Nanobody variants against ribosomal protein uL22 of Staphylococcus aureus

The surface covered by this nanobody (VHH) was a mostly helical patch of the large ribosomal subunit protein uL22 from Staphylococcus aureus. Two helical stretches presented alanine, isoleucine, leucine and methionine side chains among several charged ones, and neighboring loops added polar and acidic residues. All structures and outcomes described here reflect how a predictive model saw the interface, and none was measured in a laboratory.

Target sequence: MEAKAVARTIRIAPRKVRLVLDLIRGKNAAEAIAILKLTNKASSPVIEKVLMSALANAEHNYDMNTDELVVKEAYANEGPTLKRFRPRAQGRASAINKRTSHITIVVSDGKEEAKEA

Starting nanobody sequence: QVQLQESGGGLVQPGGSLRLSCAASGFTIDNYIMSWVRQAPEKGLEWVSTILARYDVTYYKDSVKGRFTVSRDNAKNTLYLQMNSLKPEDAAQYYCARAKSILYRHDADGLALRGQGTQVTVSS

Structure prediction before any mutation:
């Protein structure tokens, strides 16, 4: 069985998010959390929150054994690009395009349980 | 059989130190999420500290940060809690426990296994 969580429009570029997601893909939940705690990147706390949400969804919504869960999928899709203006000297502002990410984490117990009748 | 046995409790004055031990048998602590929890007089069970021993990742309740240190000796399959600068509010029965999962790394509610406990008394 699987459970997932999605975070939309995270203000971190997809390439940067993917570097950290690659570290946790395929890891069990405890190892993934440990990796995220020890990885000093801006995306790490955000990815941890998404992973924790997927784990909570697994337990709350599907009664899965969260002790057995692994990160089956971890990916980022490009979200909308947000316009920002940075103040400059003399009252000028410059346009800044901030790329965003939609982060998806899927956790699985590795079991292909029979579908409910 | 799977067991946890705590020891090292005792009477100490405020500002003193104690080191608690938790010997595990029937499983390897390195493979599990291990916690210290406590039950103070007239209170429920309270989470104190958690260690992911395999990864050297630790978590502490805010009120004990900087005073308590969780550690382990894998050769002895033993978990430790070093308690320094003890306060009267730290007086409690202390339990070594195995958490159900990472969801409960800050929690006393999701324990799969708990020892019998060791008493810590802090008095003038």
């Amino acid at each position: 069985m699987e459970a997932k969580a999605v975070a939309r429009t995270i203000r971190i570029a997809p390439r940067k998010v993917r570097l950290v997601l690659d570290l946790i893909r395929g890891k069990n939940a405890a190892e993934a959390i440990a990796i995220l705690k020890l990885t000093n990147k801006a995306s790490s706390p955000v990815i941890e929150k998404v992973l924790m949400s997927a784990l909570a969804n697994a337990e709350h919504n599907y009664d899965m054994n969260t002790d057995e869960l692994v990160v089956k999928e971890a990916y980022a899709n490009e979200g909308p690009t947000l316009k920002r203006f940075r103040p400059r000297a003399q009252g000028r502002a410059s346009a800044i395009n901030k790329r965003t990410s939609h982060i998806t984490i899927v956790v699985s117990d590795g079991k292909e349980e029979a579908k409910e009748a | 059989q799977v067991q946890l046995q705590e020891s090292g409790g005792g009477l100490v004055q405020p500002g003193g130190s104690l080191r608690l031990s938790c010997a595990a048998s029937g499983f390897t602590i390195d493979n599990y999420i291990m916690s210290w929890v406590r039950q103070a007089p007239e209170k429920g069970l309270e989470w104190v500290s958690t260690i992911l021993a395999r990864y050297d990742v630790t978590y502490y309740k805010d009120s004990v940060k900087g005073r308590f240190t969780v550690s382990r000796d894998n050769a002895k399959n033993t978990l430790y809690l070093q308690m320094n600068s003890l306060k009267p509010e730290d007086a409690a029965q202390y339990y070594c426990a195995r958490a159900k999962s990472i969801l409960y790394r800050h929690d006393a509610d999701g324990l799969a296994l708990r020892g019998q406990g060791t008493q810590v008394t802090v008095s003038s």

Residues were numbered sequentially along each chain, not by an antibody scheme. In the starting design, the binder's CDR2 loop lay against one helical stretch, with L52 on target A34, Y55 on target E31 and A34, V57 on target A34, K37 and L38, and Y59 on target K37. In CDR3, S101 hydrogen-bonded to target T66, I102 rested on target A30 and I33, and L103 lay among target M52, L55, A56, E59 and T66. Binder Y104 hydrogen-bonded to target E59, and R105 formed a salt bridge with target E48. Each mutant was made from, and compared with, the best design up to that point, called the parent sequence.

With R105→Q in CDR3, predicted affinity fell sharply. The arginine had paired with target E48 and leaned against target M52, whereas the mutant could not be placed on the target with confidence. Glutamine is shorter and uncharged, so the loss of the salt bridge may have unsettled this arrangement of the loop. The replacement was not kept.

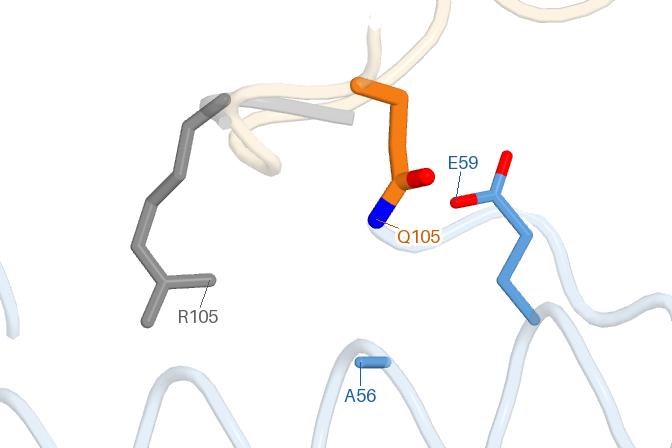
R105→Q near target A56 and E59, with the old binder laid onto the new pose, the old side chain in gray, the new one in orange and target residues in blue. Only one of the repeated predictions is pictured each time, with dashes for its possible hydrogen bonds; the text goes by what most predictions agree on, which may be fewer bonds.

The CDR2 replacement Y55→N was strongly disfavored by the calculation. The tyrosine had covered target E31 and A34, and with asparagine no reliable binding geometry emerged. A small amide probably could not supply the broad surface that the ring laid against the helix, and the parent sequence was retained.

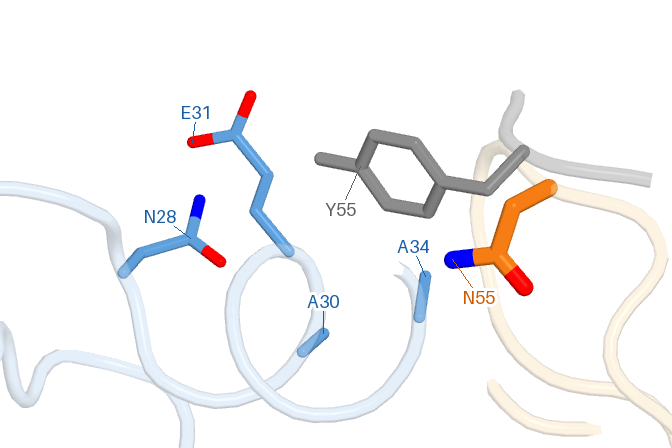
Y55→N with target N28, A30, E31 and A34.

At the same position, Y55→K gave a much lower predicted affinity and was dropped. Lysine could in principle have paired with target E31, but the modelled complex was too uncertain to assign contacts. A flexible, charged chain appeared to be a poor substitute for tyrosine over the nonpolar target A34.

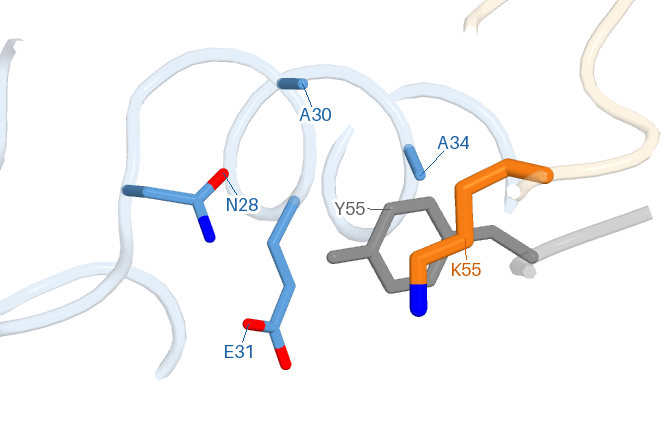
Y55→K with target N28, A30, E31 and A34.

The mutant Y55→D + R105→Y was expected to be a far weaker binder. It removed both the ring on target E31 and A34 and the charge facing target E48, and it had no dependable pose. Aspartate may also have been repelled by target E31, although the effects of the two replacements could not be separated. Neither was carried forward.

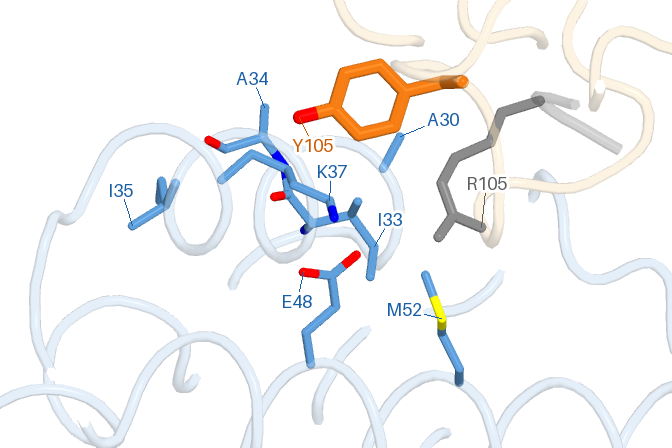
R105→Y with target residues including I33, K37, E48 and M52.

Predicted affinity rose with A53→P + R54→K in CDR2. Neither original residue had touched the target steadily, but P53 now sat against target A30 and K54 against target E31. Nearby, binder I33 reached target A30, L52 reached target I33, and Y55 extended to target I35. Proline restricts the backbone and may have held the loop in a shape that fitted the helix, though this mutant alone could not apportion the gain. Binder R105 lost its contacts with target E48 and M52, so its salt bridge was evidently not needed in every background. This mutant became the parent sequence.

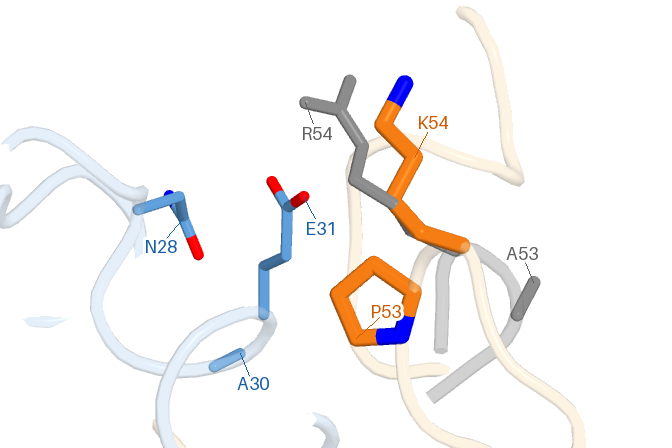
A53→P + R54→K near target N28, A30 and E31, with the old binder laid onto the new pose.

L52→V, also in CDR2, was predicted to diminish binding greatly. Leucine had contacted target I33 and A34, while the position of the valine mutant on the target was left unresolved. Valine is also hydrophobic but is shorter and branches closer to the backbone, which suggested that reach and shape mattered here. Leucine was retained.

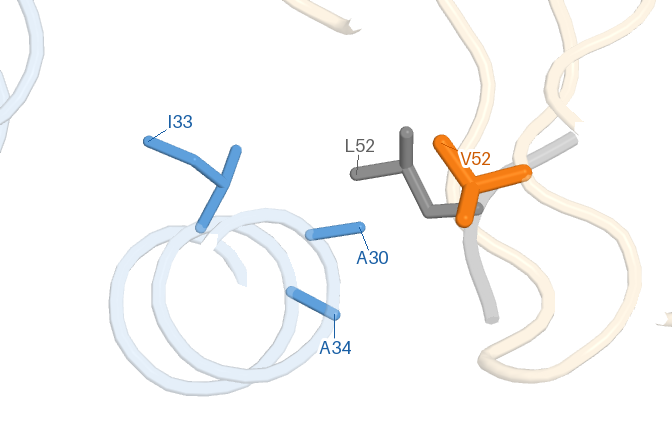
L52→V with target A30, I33 and A34.

For Y55→L + L103→Y, predicted affinity was far lower. In the parent sequence, Y55 spread across target E31, A34, I35 and L38, and L103 lay against target L55, A56 and E59. The mutant yielded no trustworthy complex. Leucine may have covered too little of the first site, or tyrosine may have crowded the second, and the pair was discarded.

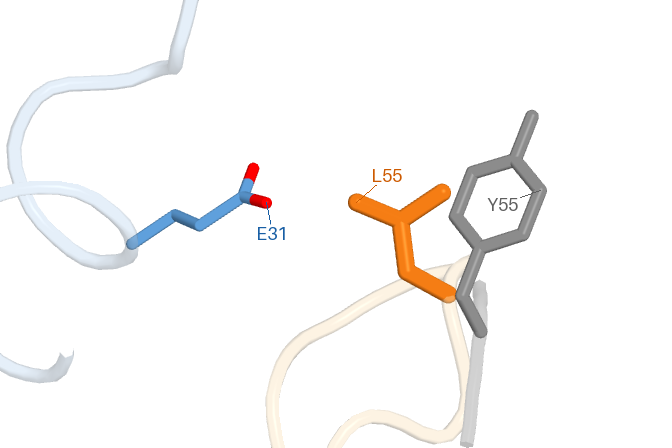
Y55→L beside target E31, with the old binder laid onto the new pose.

The calculation heavily disfavored A99→H + S101→R in CDR3. A99 had only grazed target D67, while S101 had nestled against target T66 and hydrogen-bonded to it. No contacts could be assigned with confidence afterward. Both new side chains were much larger and may not have fitted where CDR3 ran close to the target loop. The parent sequence was unchanged.

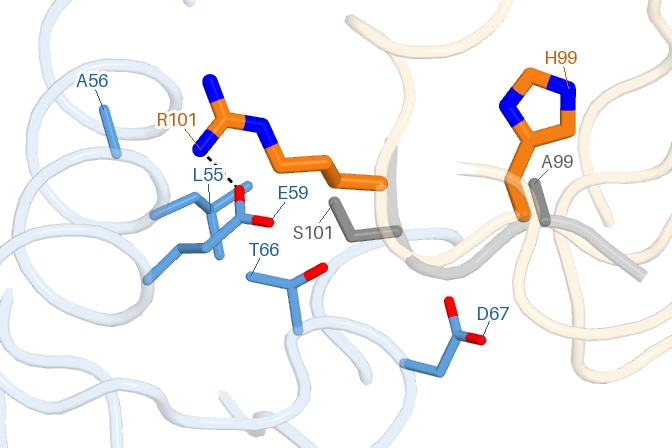
A99→H + S101→R with target L55, A56, E59, T66 and D67.

With A99→R alone, predicted affinity fell. Like alanine, the arginine merely brushed target D67, and it formed no salt bridge. Binder K100 exchanged its backbone hydrogen bond with target D67 for one with target T66 and touched target N65, while binder I33 met target T66. This shift in backbone pairing may have cost more than the added contacts returned, and the replacement was set aside.

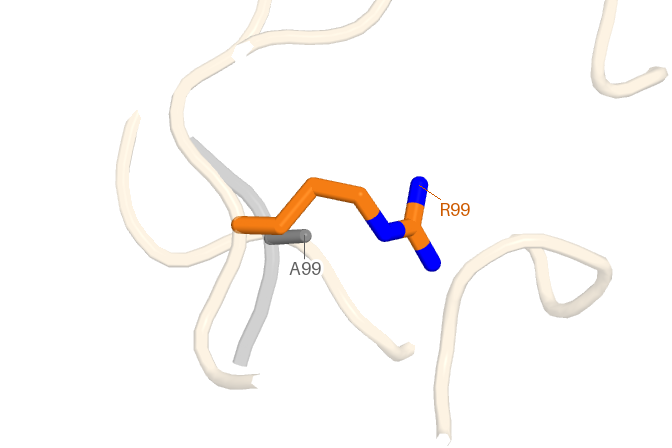
A99→R, with no target residue close enough to be drawn.

The CDR3 mutant L103→I was expected to be a weaker binder. Isoleucine kept the contacts with target L55 and E59 but traded target A56 for M52. Binder R105 also regained target M52, while K100 lost its backbone hydrogen bond with target D67. The different branching probably nudged the loop away from that pairing. Leucine stayed in the parent sequence.

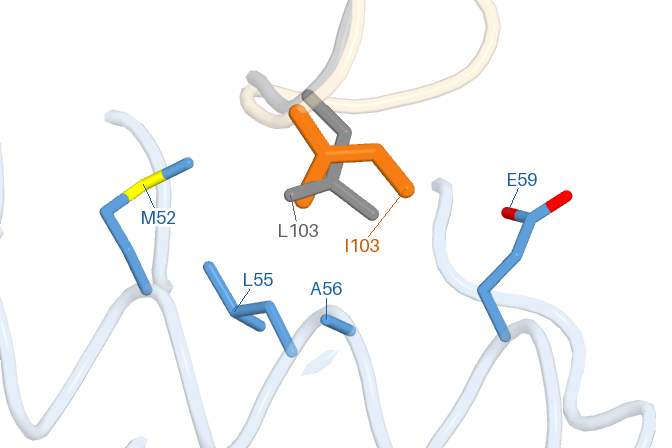
L103→I with target M52, L55, A56 and E59.

K54→R, which restored the starting residue in CDR2, lowered predicted affinity and was not adopted. Arginine stayed against target E31 and added a salt bridge to it, and binder P53 also reached that glutamate. However, binder L52 lost target I33, Y59 lost target K37, and L103 lost target A56. The charge pair apparently did not compensate for looser packing elsewhere, so lysine suited this background better.

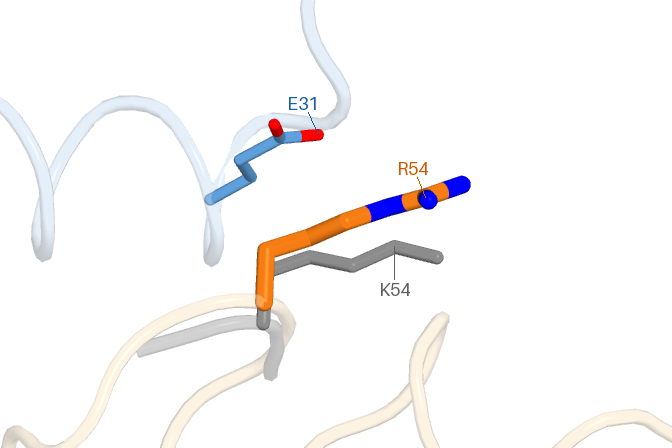
K54→R beside target E31.

In CDR1, D30→R + I33→A was predicted to diminish binding. Binder position 30 had no lasting target contact with either side chain, and shortening binder I33 removed its contact with target A30. The pose shifted, so that binder Y55 met target A30 and hydrogen-bonded to target E31, and Y59 hydrogen-bonded to target E48. Meanwhile, binder Y32 left target D67, L52 left target A34, and P53 left target A30. The new polar contacts seemed not to make up for the lost packing, but neither replacement could be blamed individually. Both were dropped.

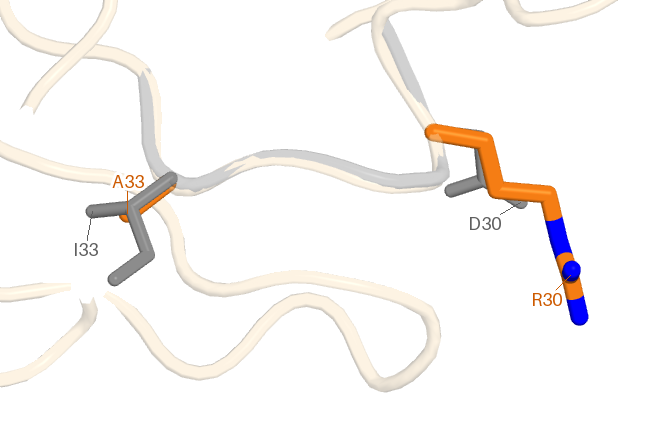
D30→R + I33→A, with the old binder laid onto the new pose and no target residue near enough to be drawn.

A99→P in CDR3 was favored by the calculation and entered the parent sequence. Alanine had made only glancing contact with target D67, proline made no steady contact at all, and binder I33 lost target A30. The contacts therefore did not explain the gain. One possibility was that proline stiffened the base of CDR3 in a useful conformation.

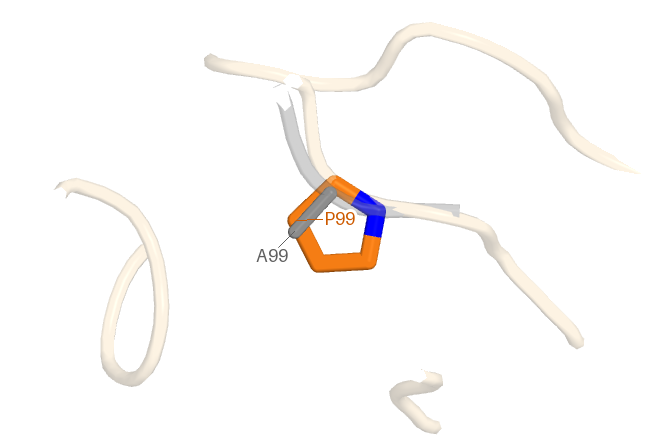
A99→P, with no target residue close enough to be drawn.

For K54→R + I102→Y, predicted affinity was slightly higher. Binder position 54 remained against target E31, and Y102 lay on target I33 and M52, giving up the contact that isoleucine had made with target A30. Binder Y32 gained target E68, L103 gained target M52, and the K100 backbone hydrogen-bonded to target T66. In exchange, S101 lost its hydrogen bond to target T66 and L103 lost target E59. Because K54→R alone had been disfavored, the tyrosine was the likelier source of the small gain, but the background had changed and it was never tried alone. Both replacements were carried forward.

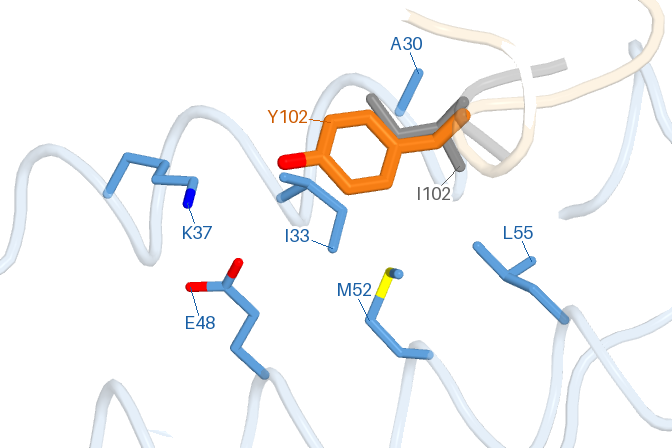
I102→Y with target A30, I33, K37, E48, M52 and L55.

With S101→G + Y102→I in CDR3, predicted affinity fell steeply. S101 had by then only skimmed target T66, and Y102 had rested on target I33 and M52. The mutant had no well-defined placement. Since isoleucine had been tolerated at position 102 in earlier parent sequences, added flexibility from glycine was a plausible cause, though it was not isolated. The parent sequence stood.

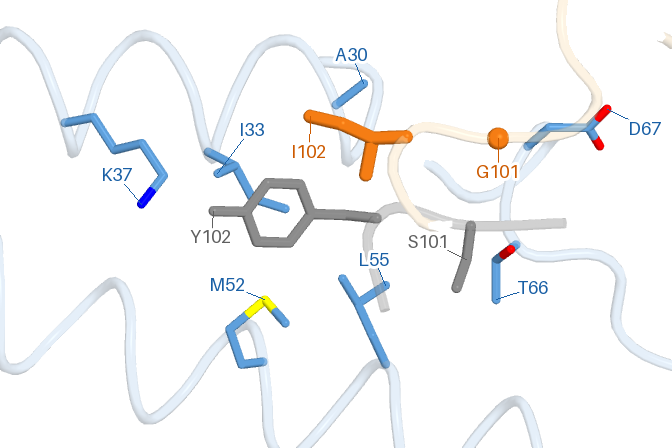
S101→G + Y102→I with target residues including I33, M52, T66 and D67.

The mutant N31→E + Y55→F, altered in CDR1 and CDR2, was expected to be a much weaker binder and was not kept. Binder N31 had lightly touched target N28, and Y55 had spanned target E31, A34, I35 and L38. The resulting model was too uncertain to show new contacts. Phenylalanine keeps the ring but lacks the hydroxyl, and glutamate adds negative charge near an already acidic surface, so either or both could have been responsible.

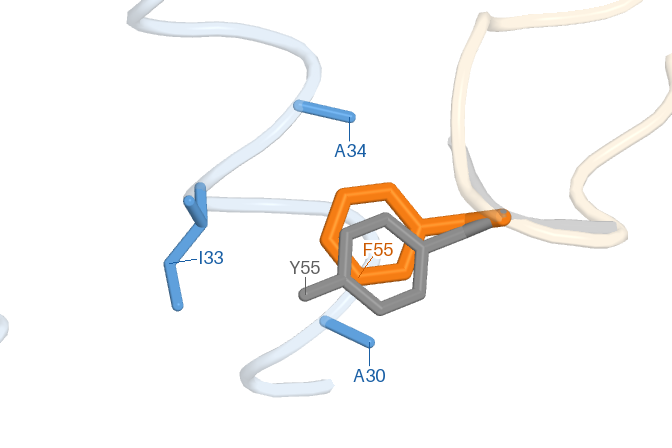
Y55→F near target A30, I33 and A34, with the old binder laid onto the new pose.

The best design of the series carried A53→P + A99→P + I102→Y, with position 54 back at its starting arginine. Its predicted affinity was far higher than that of the starting design, and its interface was modelled with moderate confidence.

Final nanobody sequence: QVQLQESGGGLVQPGGSLRLSCAASGFTIDNYIMSWVRQAPEKGLEWVSTILPRYDVTYYKDSVKGRFTVSRDNAKNTLYLQMNSLKPEDAAQYYCARPKSYLYRHDADGLALRGQGTQVTVSS

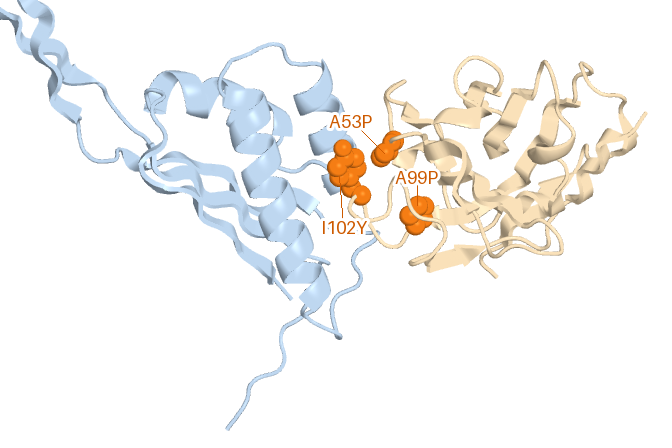
The whole final complex, with the target in pale blue, the binder in pale orange and the side chains that differ from the start as orange spheres.

Overall, the predictions favored a binder that covered the nonpolar faces of the target helices and made polar contacts around them. In CDR2, this meant leucine at 52 on target I33 and A34, proline at 53 on target A30 and E31, and tyrosine at 55 across target E31, A34, I35 and L38, with V57 alongside. A long basic side chain at 54 lay on target E31, and lysine was preferred in the only direct comparison. In CDR3, the predictions favored proline at 99, a bulky side chain such as tyrosine at 102 on target I33 and M52, and leucine at 103 on target M52, L55 and A56. The polar contacts came from binder Y32 with target E68, R98 with target D67, the K100 backbone with target T66 and D67, and Y104 with target E59, although these binder positions were never varied.

The calculation disfavored every mutant that lacked binder Y55, as well as valine at 52, isoleucine at 103, and mutants with large residues at 99 or without serine at 101. It also disfavored the paired change at binder positions 30 and 33 and, in the starting background, the loss of R105. Several of these preferences rested on paired replacements and were correspondingly less certain. An added salt bridge or hydrogen bond was not enough to raise predicted affinity when the packing of CDR2 against the helix loosened.